Mutating a nanobody against a DUF4286 domain-containing protein

The target is a DUF4286 domain-containing protein from Archangiaceae.

Target sequence: MKTALYSVTIEVAPGSEEAWNRWHEDIHVPEVLRQPGFLRCRKWKDTAKAADGWVRYVCHFELTSLEAVEHYVASDAAKHLRAESDKHFGYVTRPSRAVLTEVASFG

Starting nanobody (the binder), numbered sequentially along its chain: EVQLVESGGGLVQPGRSLTLSCAASGSTSSTNRMGWYRQAPGKQRELVAAIGSEQGFLADSVKGRFTISRDNAKNSIYLQMNSLRPEDTALYYCARREPDWTNTYYWGQGTQVTVSS

Predicted structure:
């Protein structure tokens, strides 16, 4: 069984980081992790800012399989969770995503 | 196809006020994810103000001087600019980000604000 990565990148307006992070970490991510197929999330902050000064965060959600990622993305739960994020912070965030499978590991 | 039309720019002396308006037309559902950006010569375009369903955002450089508001019946947002400074001189754009994760924006043509003696 191969796990897959659902990578979500969120750029946040500089003055909104504290409020967004509090909500994102305390409310949103835990709710996402309760959905079927989610194993864990690691949240990263890019040490460089975007050209326009926004701050970039990356969430690496690991799921049990590629099929689990595809199922989640198409689910009503995911639609609701994206709508909640848009409702609360859509005016100060710029989200994007990638769905990744591992081709090799080293170490 | 969303069209955004800005108005209200002009030449004013320091310390004066202007109100910018942005009317959205076409397929629109709300004024959410709309905001004002500005670009001064030789600088990057920057977010000045944005309006969400319950709150607004103002950049630190304009807090206490600018306010953002909406009129949903007119599908419009407004930027009230008080105590204008020469540093506020820029081309001001209204913009709307689509909620899909494609980073698609609709931009107006811009309205010039010039603050000069």
């Amino acid at each position: 069984m191969k796990t897959a990565l659902y990578s979500v990148t969120i750029e946040v307006a500089p003055g909104s980081e504290e409020a967004w992070n509090r909500w994102h970490e305390d409310i949103h991510v835990p709710e996402v992790l309760r959905q079927p197929g989610f194993l864990r999330c690691r949240k990263w902050k890019d040490t460089a800012k975007a050209a326009d000064g926004w701050v970039r965060y990356v969430c690496h959600f690991e799921l049990t399989s590629l099929e689990a990622v595809e199922h989640y993305v198409a689910s009503d739960a995911a639609k609701h969770l994206r709508a909640e994020s848009d409702k609360h912070f859509g005016y100060v965030t710029r989200p994007s995503r990638a769905v990744l499978t591992e081709v090799a590991s080293f170490g | 196809e969303v069209q955004l039309v800005e108005s209200g720019g002009g030449l004013v002396q320091p310390g004066r006020s202007l109100t910018l308006s942005c009317a959205a037309s076409g397929s629109t559902s709300s004024t959410n994810r709309m905001g004002w950006y500005r670009q001064a010569p030789g600088k990057q375009r920057e977010l000045v103000a944005a309006i969400g369903s319950e709150q607004g955002f103002l950049a630190d450089s304009v807090k206490g001087r600018f306010t953002i508001s909406r009129d949903n019946a007119k599908n419009s947002i407004y930027l009230q600019m008080n105590s204008l400074r020469p540093e506020d001189t820029a081309l001001y754009y209204c913009a709307r980000r689509e909620p899909d994760w494609t980073n698609t924006y609709y931009w107006g043509q811009g309205t010039q604000v010039t603050v000069s003696s």

All structures and outcomes described here come from computation, not from experiment.

The first trial makes the mutation Arg33Asn in the binder's CDR1. Arg33 lies against target Asp86 and Gly90 and forms a salt bridge with the aspartate. The variant scores below the starting design and is set aside. Asn33 keeps the Gly90 contact and hydrogen-bonds to target Asp86 and the backbone of Tyr91, while contacts shift in CDR3, where binder Trp101 exchanges target Val8, Arg82 and Pro95 for Tyr6. Neutral hydrogen bonds apparently do not make up for the charged pair.

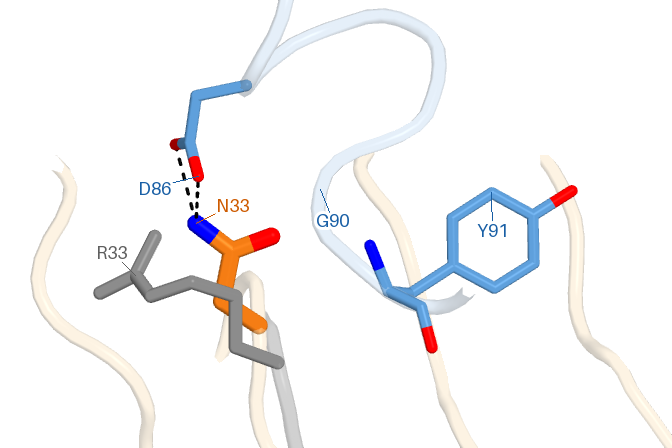
Arg33Asn with target Asp86, Gly90 and Tyr91, showing the old side chain in gray, the new one in orange and target residues in blue. Each close-up shows one of several predicted models, with close polar atoms joined by dashes; a bond that most other predictions lack is treated as absent in the text.

The second trial replaces the same salt-bridging arginine with another positive residue, Arg33Lys. This scores far below the start, and no reliable binding arrangement is predicted. Charge alone therefore seems insufficient. Arginine's flat guanidinium group can donate hydrogen bonds in a geometry that neither lysine nor asparagine reproduces.

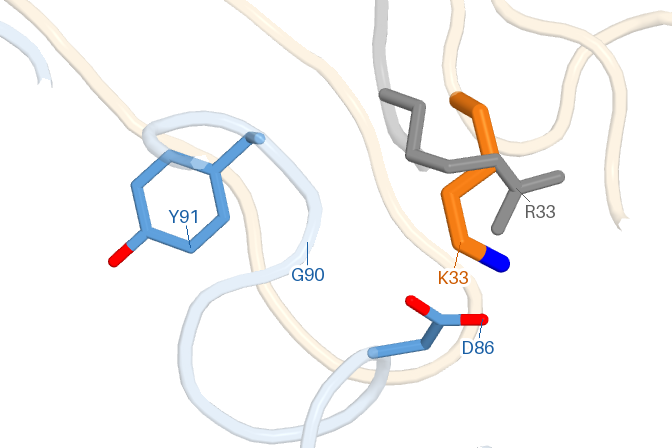
Arg33Lys with target Asp86, Gly90 and Tyr91.

In the third trial, Ile51Ser changes a CDR2 residue that only grazes target Tyr91. The result scores below the starting design. Serine grazes the same tyrosine, so the contacts do not explain the loss. Isoleucine here usually faces a nanobody's core and may support the loop from within.

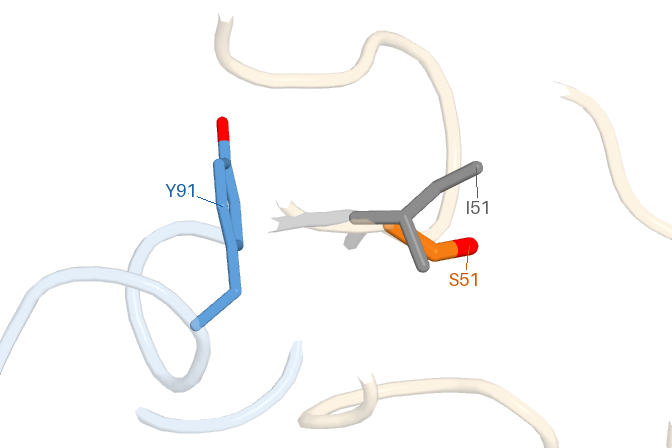
Ile51Ser beside target Tyr91.

The fourth trial, Asn103Val, alters a CDR3 residue in faint contact with the target strand at Arg94, Pro95 and Ser96. It scores far below the start and yields no dependable model of the complex. Valine is branched close to the backbone and its side chain cannot hydrogen-bond, either of which might disturb this loop.

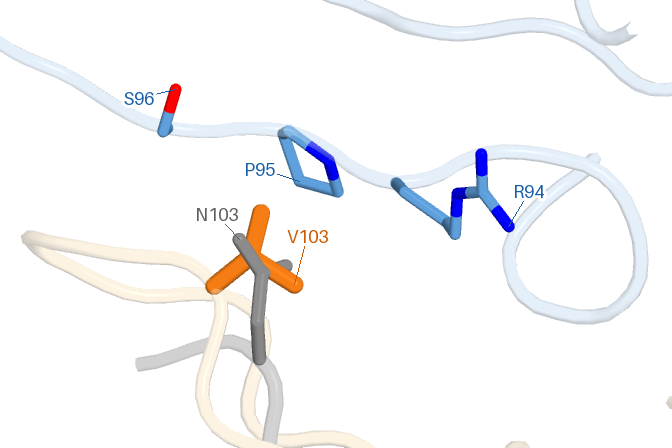
Asn103Val with target Arg94, Pro95 and Ser96.

The fifth trial makes Phe57His in CDR2, where the phenylalanine rests against target Ala13, Tyr91 and Val92. This variant scores above the start and becomes the best design so far. Histidine retains the contacts with Tyr91 and Val92, touches target Gly15 in place of Ala13, and adds a hydrogen bond to target Ser16. The likely advantage is a ring that still packs but also offers a polar partner at the edge of a nonpolar patch. His57 is carried forward.

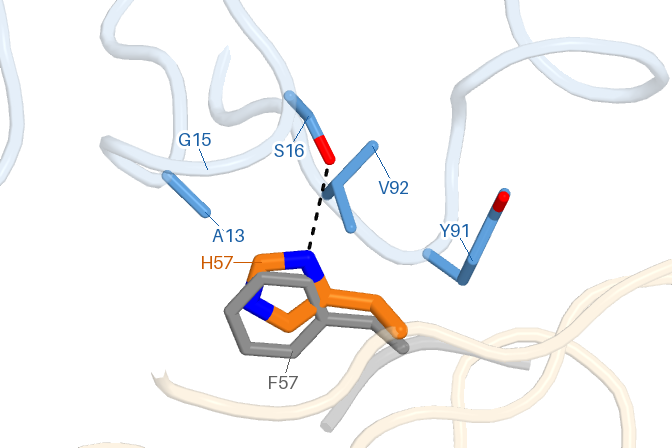
Phe57His among target Ala13, Gly15, Ser16, Tyr91 and Val92.

The sixth trial combines Arg33Leu with Gly52Asp. Binder Arg33 supplies its salt bridge to target Asp86, and Gly52 in CDR2 just brushes target Tyr91. The pair scores far below the best design so far, with no trustworthy placement on the target. Removing a positive charge and adding a negative one may be unfavorable near an acidic residue, and the glycine site may lack room, but the two effects cannot be separated.

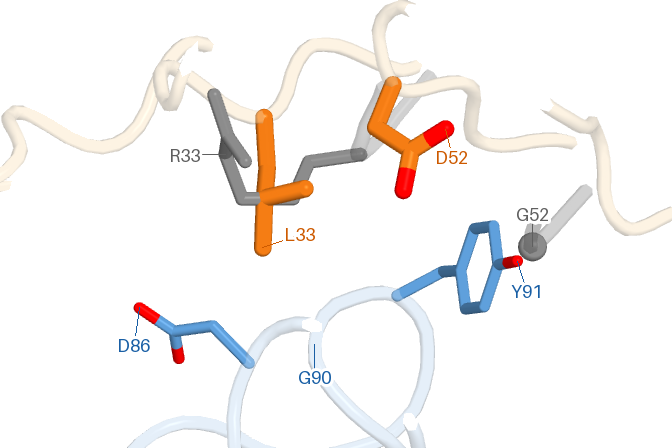
Arg33Leu and Gly52Asp with target Asp86, Gly90 and Tyr91.

In the seventh trial, Arg33Asn and Arg97Leu replace both binder arginines that pair with target Asp86. The second, in CDR3, also hydrogen-bonds to the backbone of target Gly90 and Thr93. Against the best design so far, the variant scores far below. Asn33 again bonds to target Asp86 and the Tyr91 backbone, but Leu97 scarcely reaches target Thr93 and Arg94. The aspartate is left with neither salt bridge, which plausibly explains a steeper drop than Arg33Asn alone causes in the starting design.

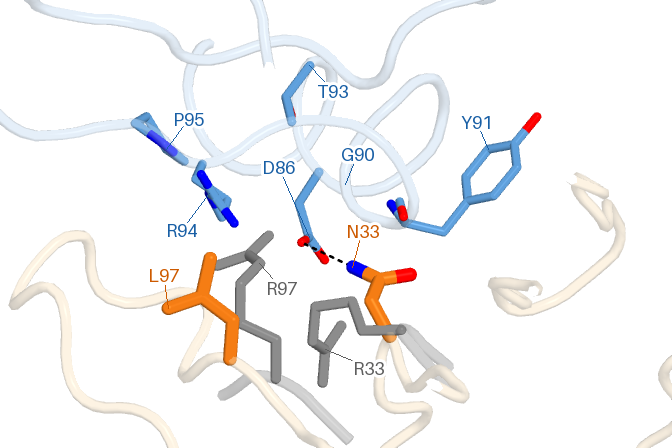
Binder mutations Arg33Asn and Arg97Leu with target Asp86, Gly90, Tyr91, Thr93, Arg94 and Pro95.

The eighth trial pairs Ile51Asp with Gln55Tyr, at two CDR2 positions that touch target Tyr91 only lightly. It scores far below the best design so far, and the complex is too uncertain for new contacts to be read. A charge at the probably inward-facing position 51 could unsettle the loop, in keeping with the serine result, though the bulky tyrosine may also contribute.

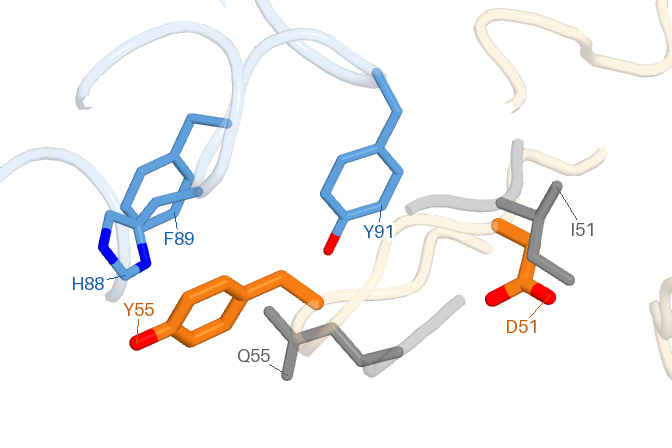
Gln55Tyr and Ile51Asp, overlaid on the earlier design's pose, with target His88, Phe89 and Tyr91.

Gly56Val and Asn103Leu make up the ninth trial. Binder Gly56 in CDR2 skims target Tyr91, and Asn103 now leans on target Arg94. Together the mutations score far below the best design so far. Yet Leu103 spreads across target Arg94, Pro95 and Ser96, and binder Gln55 settles against Tyr91, so the contacts offer no explanation. The cost may lie in restricting a flexible glycine, in placing a nonpolar residue at 103, or in both.

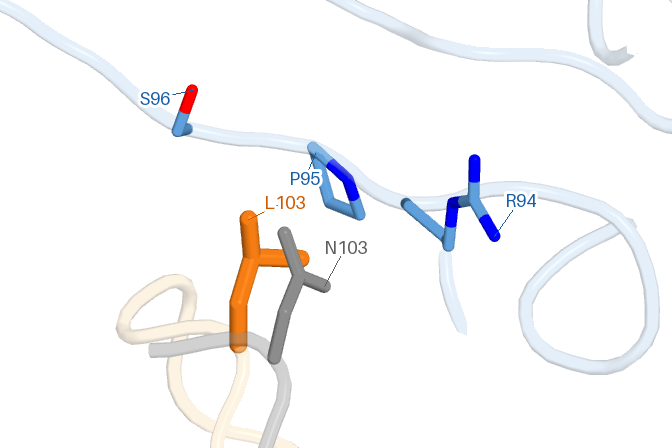
Asn103Leu with target Arg94, Pro95 and Ser96.

The tenth trial, Thr102Asn, changes a CDR3 residue that has no lasting contact with the target. The variant scores below the best design so far. Asparagine finds no steady partner either, but neighboring Trp101 leaves target Val8, Pro95 and Ser96 for Tyr6 and Val73, and binder Gln55 gains contact with target Tyr91. The effect is probably indirect, with the loop shifting while the new side chain earns nothing in return.

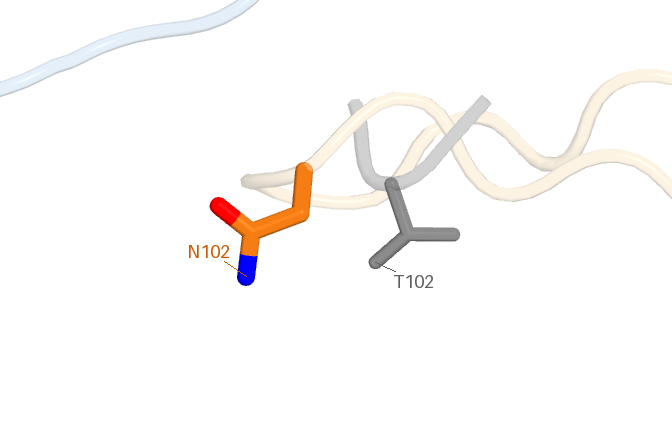
Thr102Asn, with no target residue near enough to be drawn.

The eleventh trial makes Pro99Asn in CDR3, where the proline lies at the fringe of target Asp86. This scores far below the best design so far, and no convincing bound structure emerges. Proline restricts the backbone, and the loop in its present sequence may depend on that restraint.

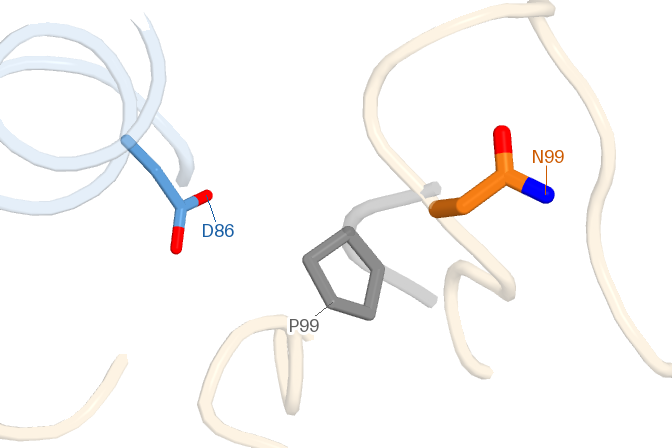
Pro99Asn beside target Asp86.

In the twelfth trial, Ala50Trp enlarges a CDR2 side chain that sits directly against target Tyr91. The outcome is a score far below the best design so far, without a reliable model of binding. Since a methyl group already reaches the tyrosine, an indole ring probably takes up the space that the target residue needs.

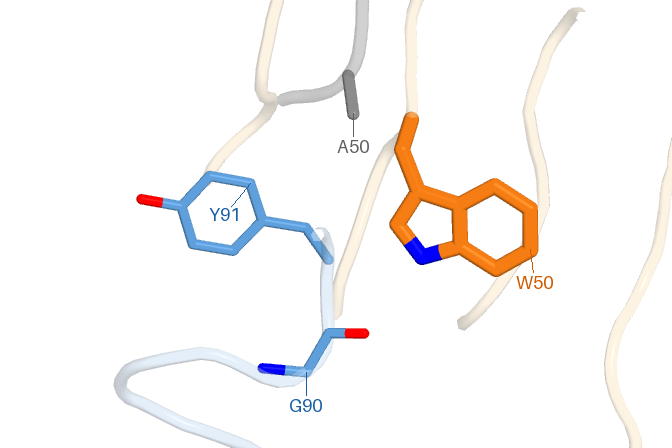
Ala50Trp with target Gly90 and Tyr91.

The thirteenth trial joins Gly52Val to His57Arg. The glycine grazes target Tyr91, while the histidine contacts target Gly15, Tyr91 and Val92 and bonds to Ser16. The double mutant scores far below the best design so far, and its position on the target is uncertain. Crowding at 52 and loss of the compact ring at 57 are both plausible causes.

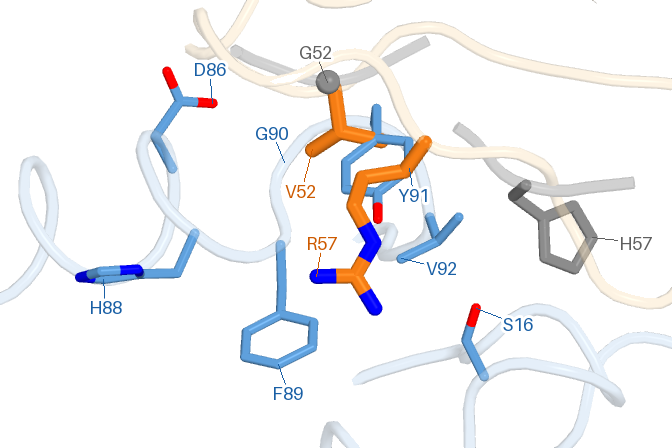
His57Arg and Gly52Val, overlaid on the earlier design's pose, with target Ser16, Asp86, His88, Phe89, Gly90, Tyr91 and Val92.

The fourteenth trial introduces Ile51Val and Pro99Gly, replacing residues in marginal contact with target Tyr91 and Asp86, respectively. It scores far below the best design so far. Val51 remains marginal, Gly99 has no steady contact, and binder Trp101 loses target Val8, Arg82 and Pro95. Binder Asp100 gains a salt bridge to target Arg82 but also approaches the like charge of Asp86. A looser CDR3 and this repulsion could account for the result, although a share for the valine cannot be excluded.

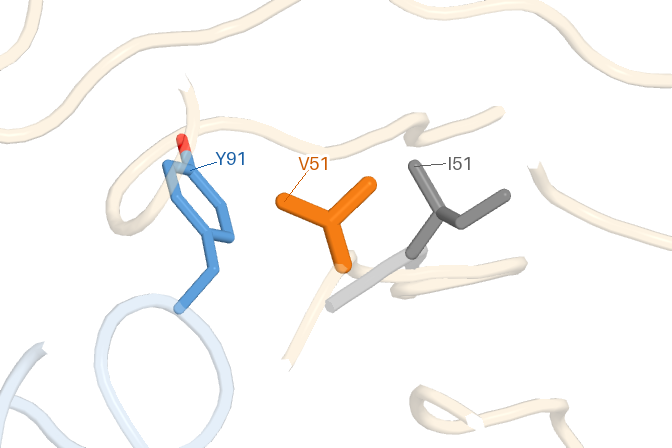
Ile51Val beside target Tyr91.

The fifteenth trial combines Gly52Asn with Trp101Val. The glycine has only its light contact with target Tyr91, whereas the CDR3 tryptophan spans target Val8, Arg82, Pro95, Ser96 and Arg97. The variant scores far below the best design so far and gives no credible complex. Valine is too small to cover the same surface, but every variant with a side chain at 52 has also fared poorly, so neither mutation can be singled out.

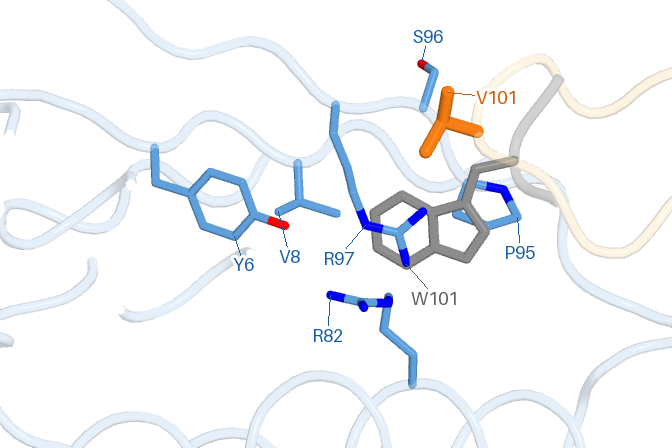
Trp101Val with target Tyr6, Val8, Arg82, Pro95, Ser96 and Arg97.

In the sixteenth trial, Thr102Asn is accompanied by Asn103Ser. Binder Thr102 has no stable target partner, and Asn103 rests on target Arg94. The pair scores above the best design so far, and both mutations are kept alongside His57. Asn102 lies against target Ser96 and hydrogen-bonds to the backbone of target Arg97, while Ser103 contacts target Arg94 and Pro95 and bonds to the Pro95 backbone. The backbones of binder Asp100 and Trp101 also bond to target Arg97, and the tryptophan exchanges target Val8, Arg82 and Pro95 for Val73. Because Thr102Asn alone is unfavorable, the small serine may be what lets the loop settle along the strand. Serine is not tested alone, however, so the gain belongs to the pair.

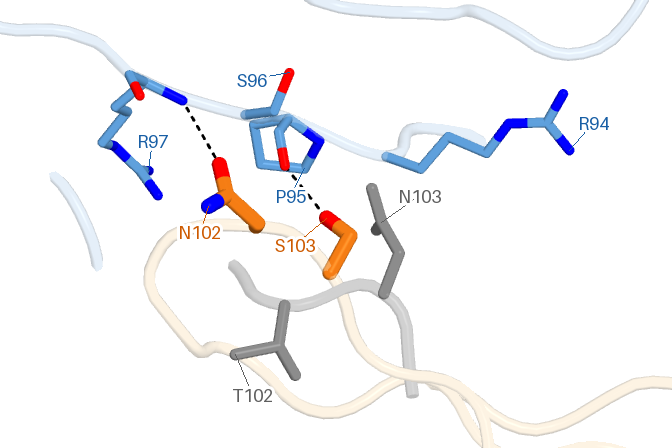
Asn103Ser and Thr102Asn with target Arg94, Pro95, Ser96 and Arg97.

The seventeenth trial applies Pro99Asn to this updated design, in which the proline still only brushes target Asp86. This time the mutation scores above the best design so far and is retained. Asn99 makes fuller contact with the aspartate. The background differs from that of the eleventh trial only at 102 and 103, which suggests that the new hydrogen bonds along the strand hold the loop well enough to make proline's restraint unnecessary.

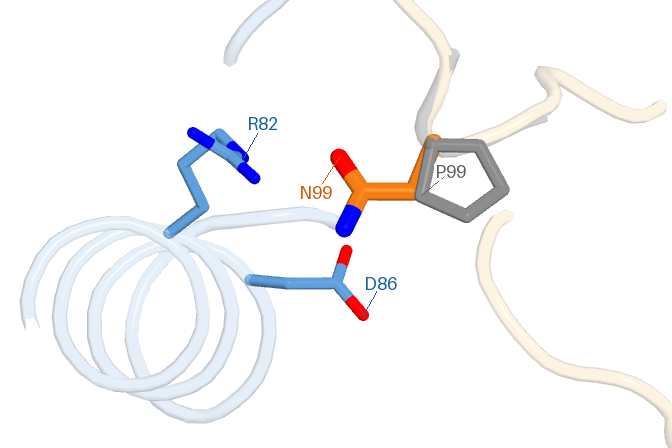
Pro99Asn with target Arg82 and Asp86.

The best design overall carries Phe57His, Pro99Asn, Thr102Asn and Asn103Ser. It scores far above the starting nanobody, and its interface is predicted with confidence.

Final sequence: EVQLVESGGGLVQPGRSLTLSCAASGSTSSTNRMGWYRQAPGKQRELVAAIGSEQGHLADSVKGRFTISRDNAKNSIYLQMNSLRPEDTALYYCARRENDWNSTYYWGQGTQVTVSS

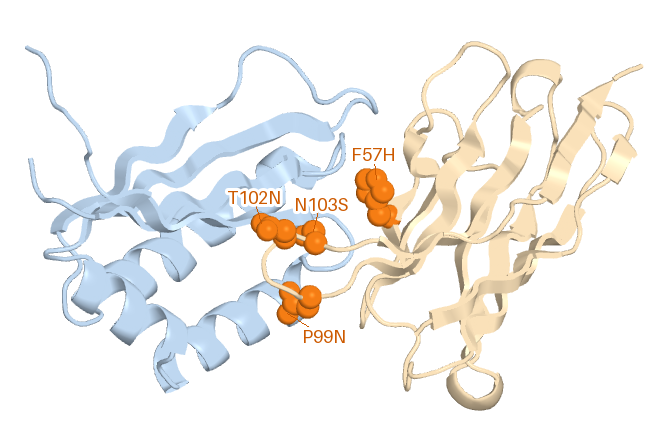
The whole final complex, with the target in pale blue, the binder in pale orange and side chains that differ from the start as orange spheres.

The predictions favor a binder that engages three neighboring features of this target. The first is target Asp86, held by binder arginines at 33 and 97, the latter also bonding to the backbone of target Gly90 and Thr93. Both arginines are best preserved, and even lysine is a poor substitute at 33.

The second is target Tyr91, surrounded by CDR2. Here the predictions favor a small alanine at binder position 50 and a histidine at 57, whose ring meets target Tyr91 and Val92 while bonding to Ser16. Binder Gln55 adds a hydrogen bond to the tyrosine, and framework Leu47 rests on target Trp54. Bulk at 50 and polar residues at 51 are to be avoided. Keeping the glycines at 52 and 56 also looks prudent, though that evidence comes only from double mutants.

The third is the target strand from Arg94 to Val99. Binder Trp101 provides a broad aromatic surface against target Tyr6, Val73, Arg97 and Val99, and binder Tyr105 lies on target Arg94. The predictions favor asparagine at 102 together with serine at 103, short polar side chains that bond to the strand's backbone, and they disfavor the variants with valine or leucine at 103. Asparagine at binder position 99 is favored only once that pair is present, so mutations in this loop are best judged in combination.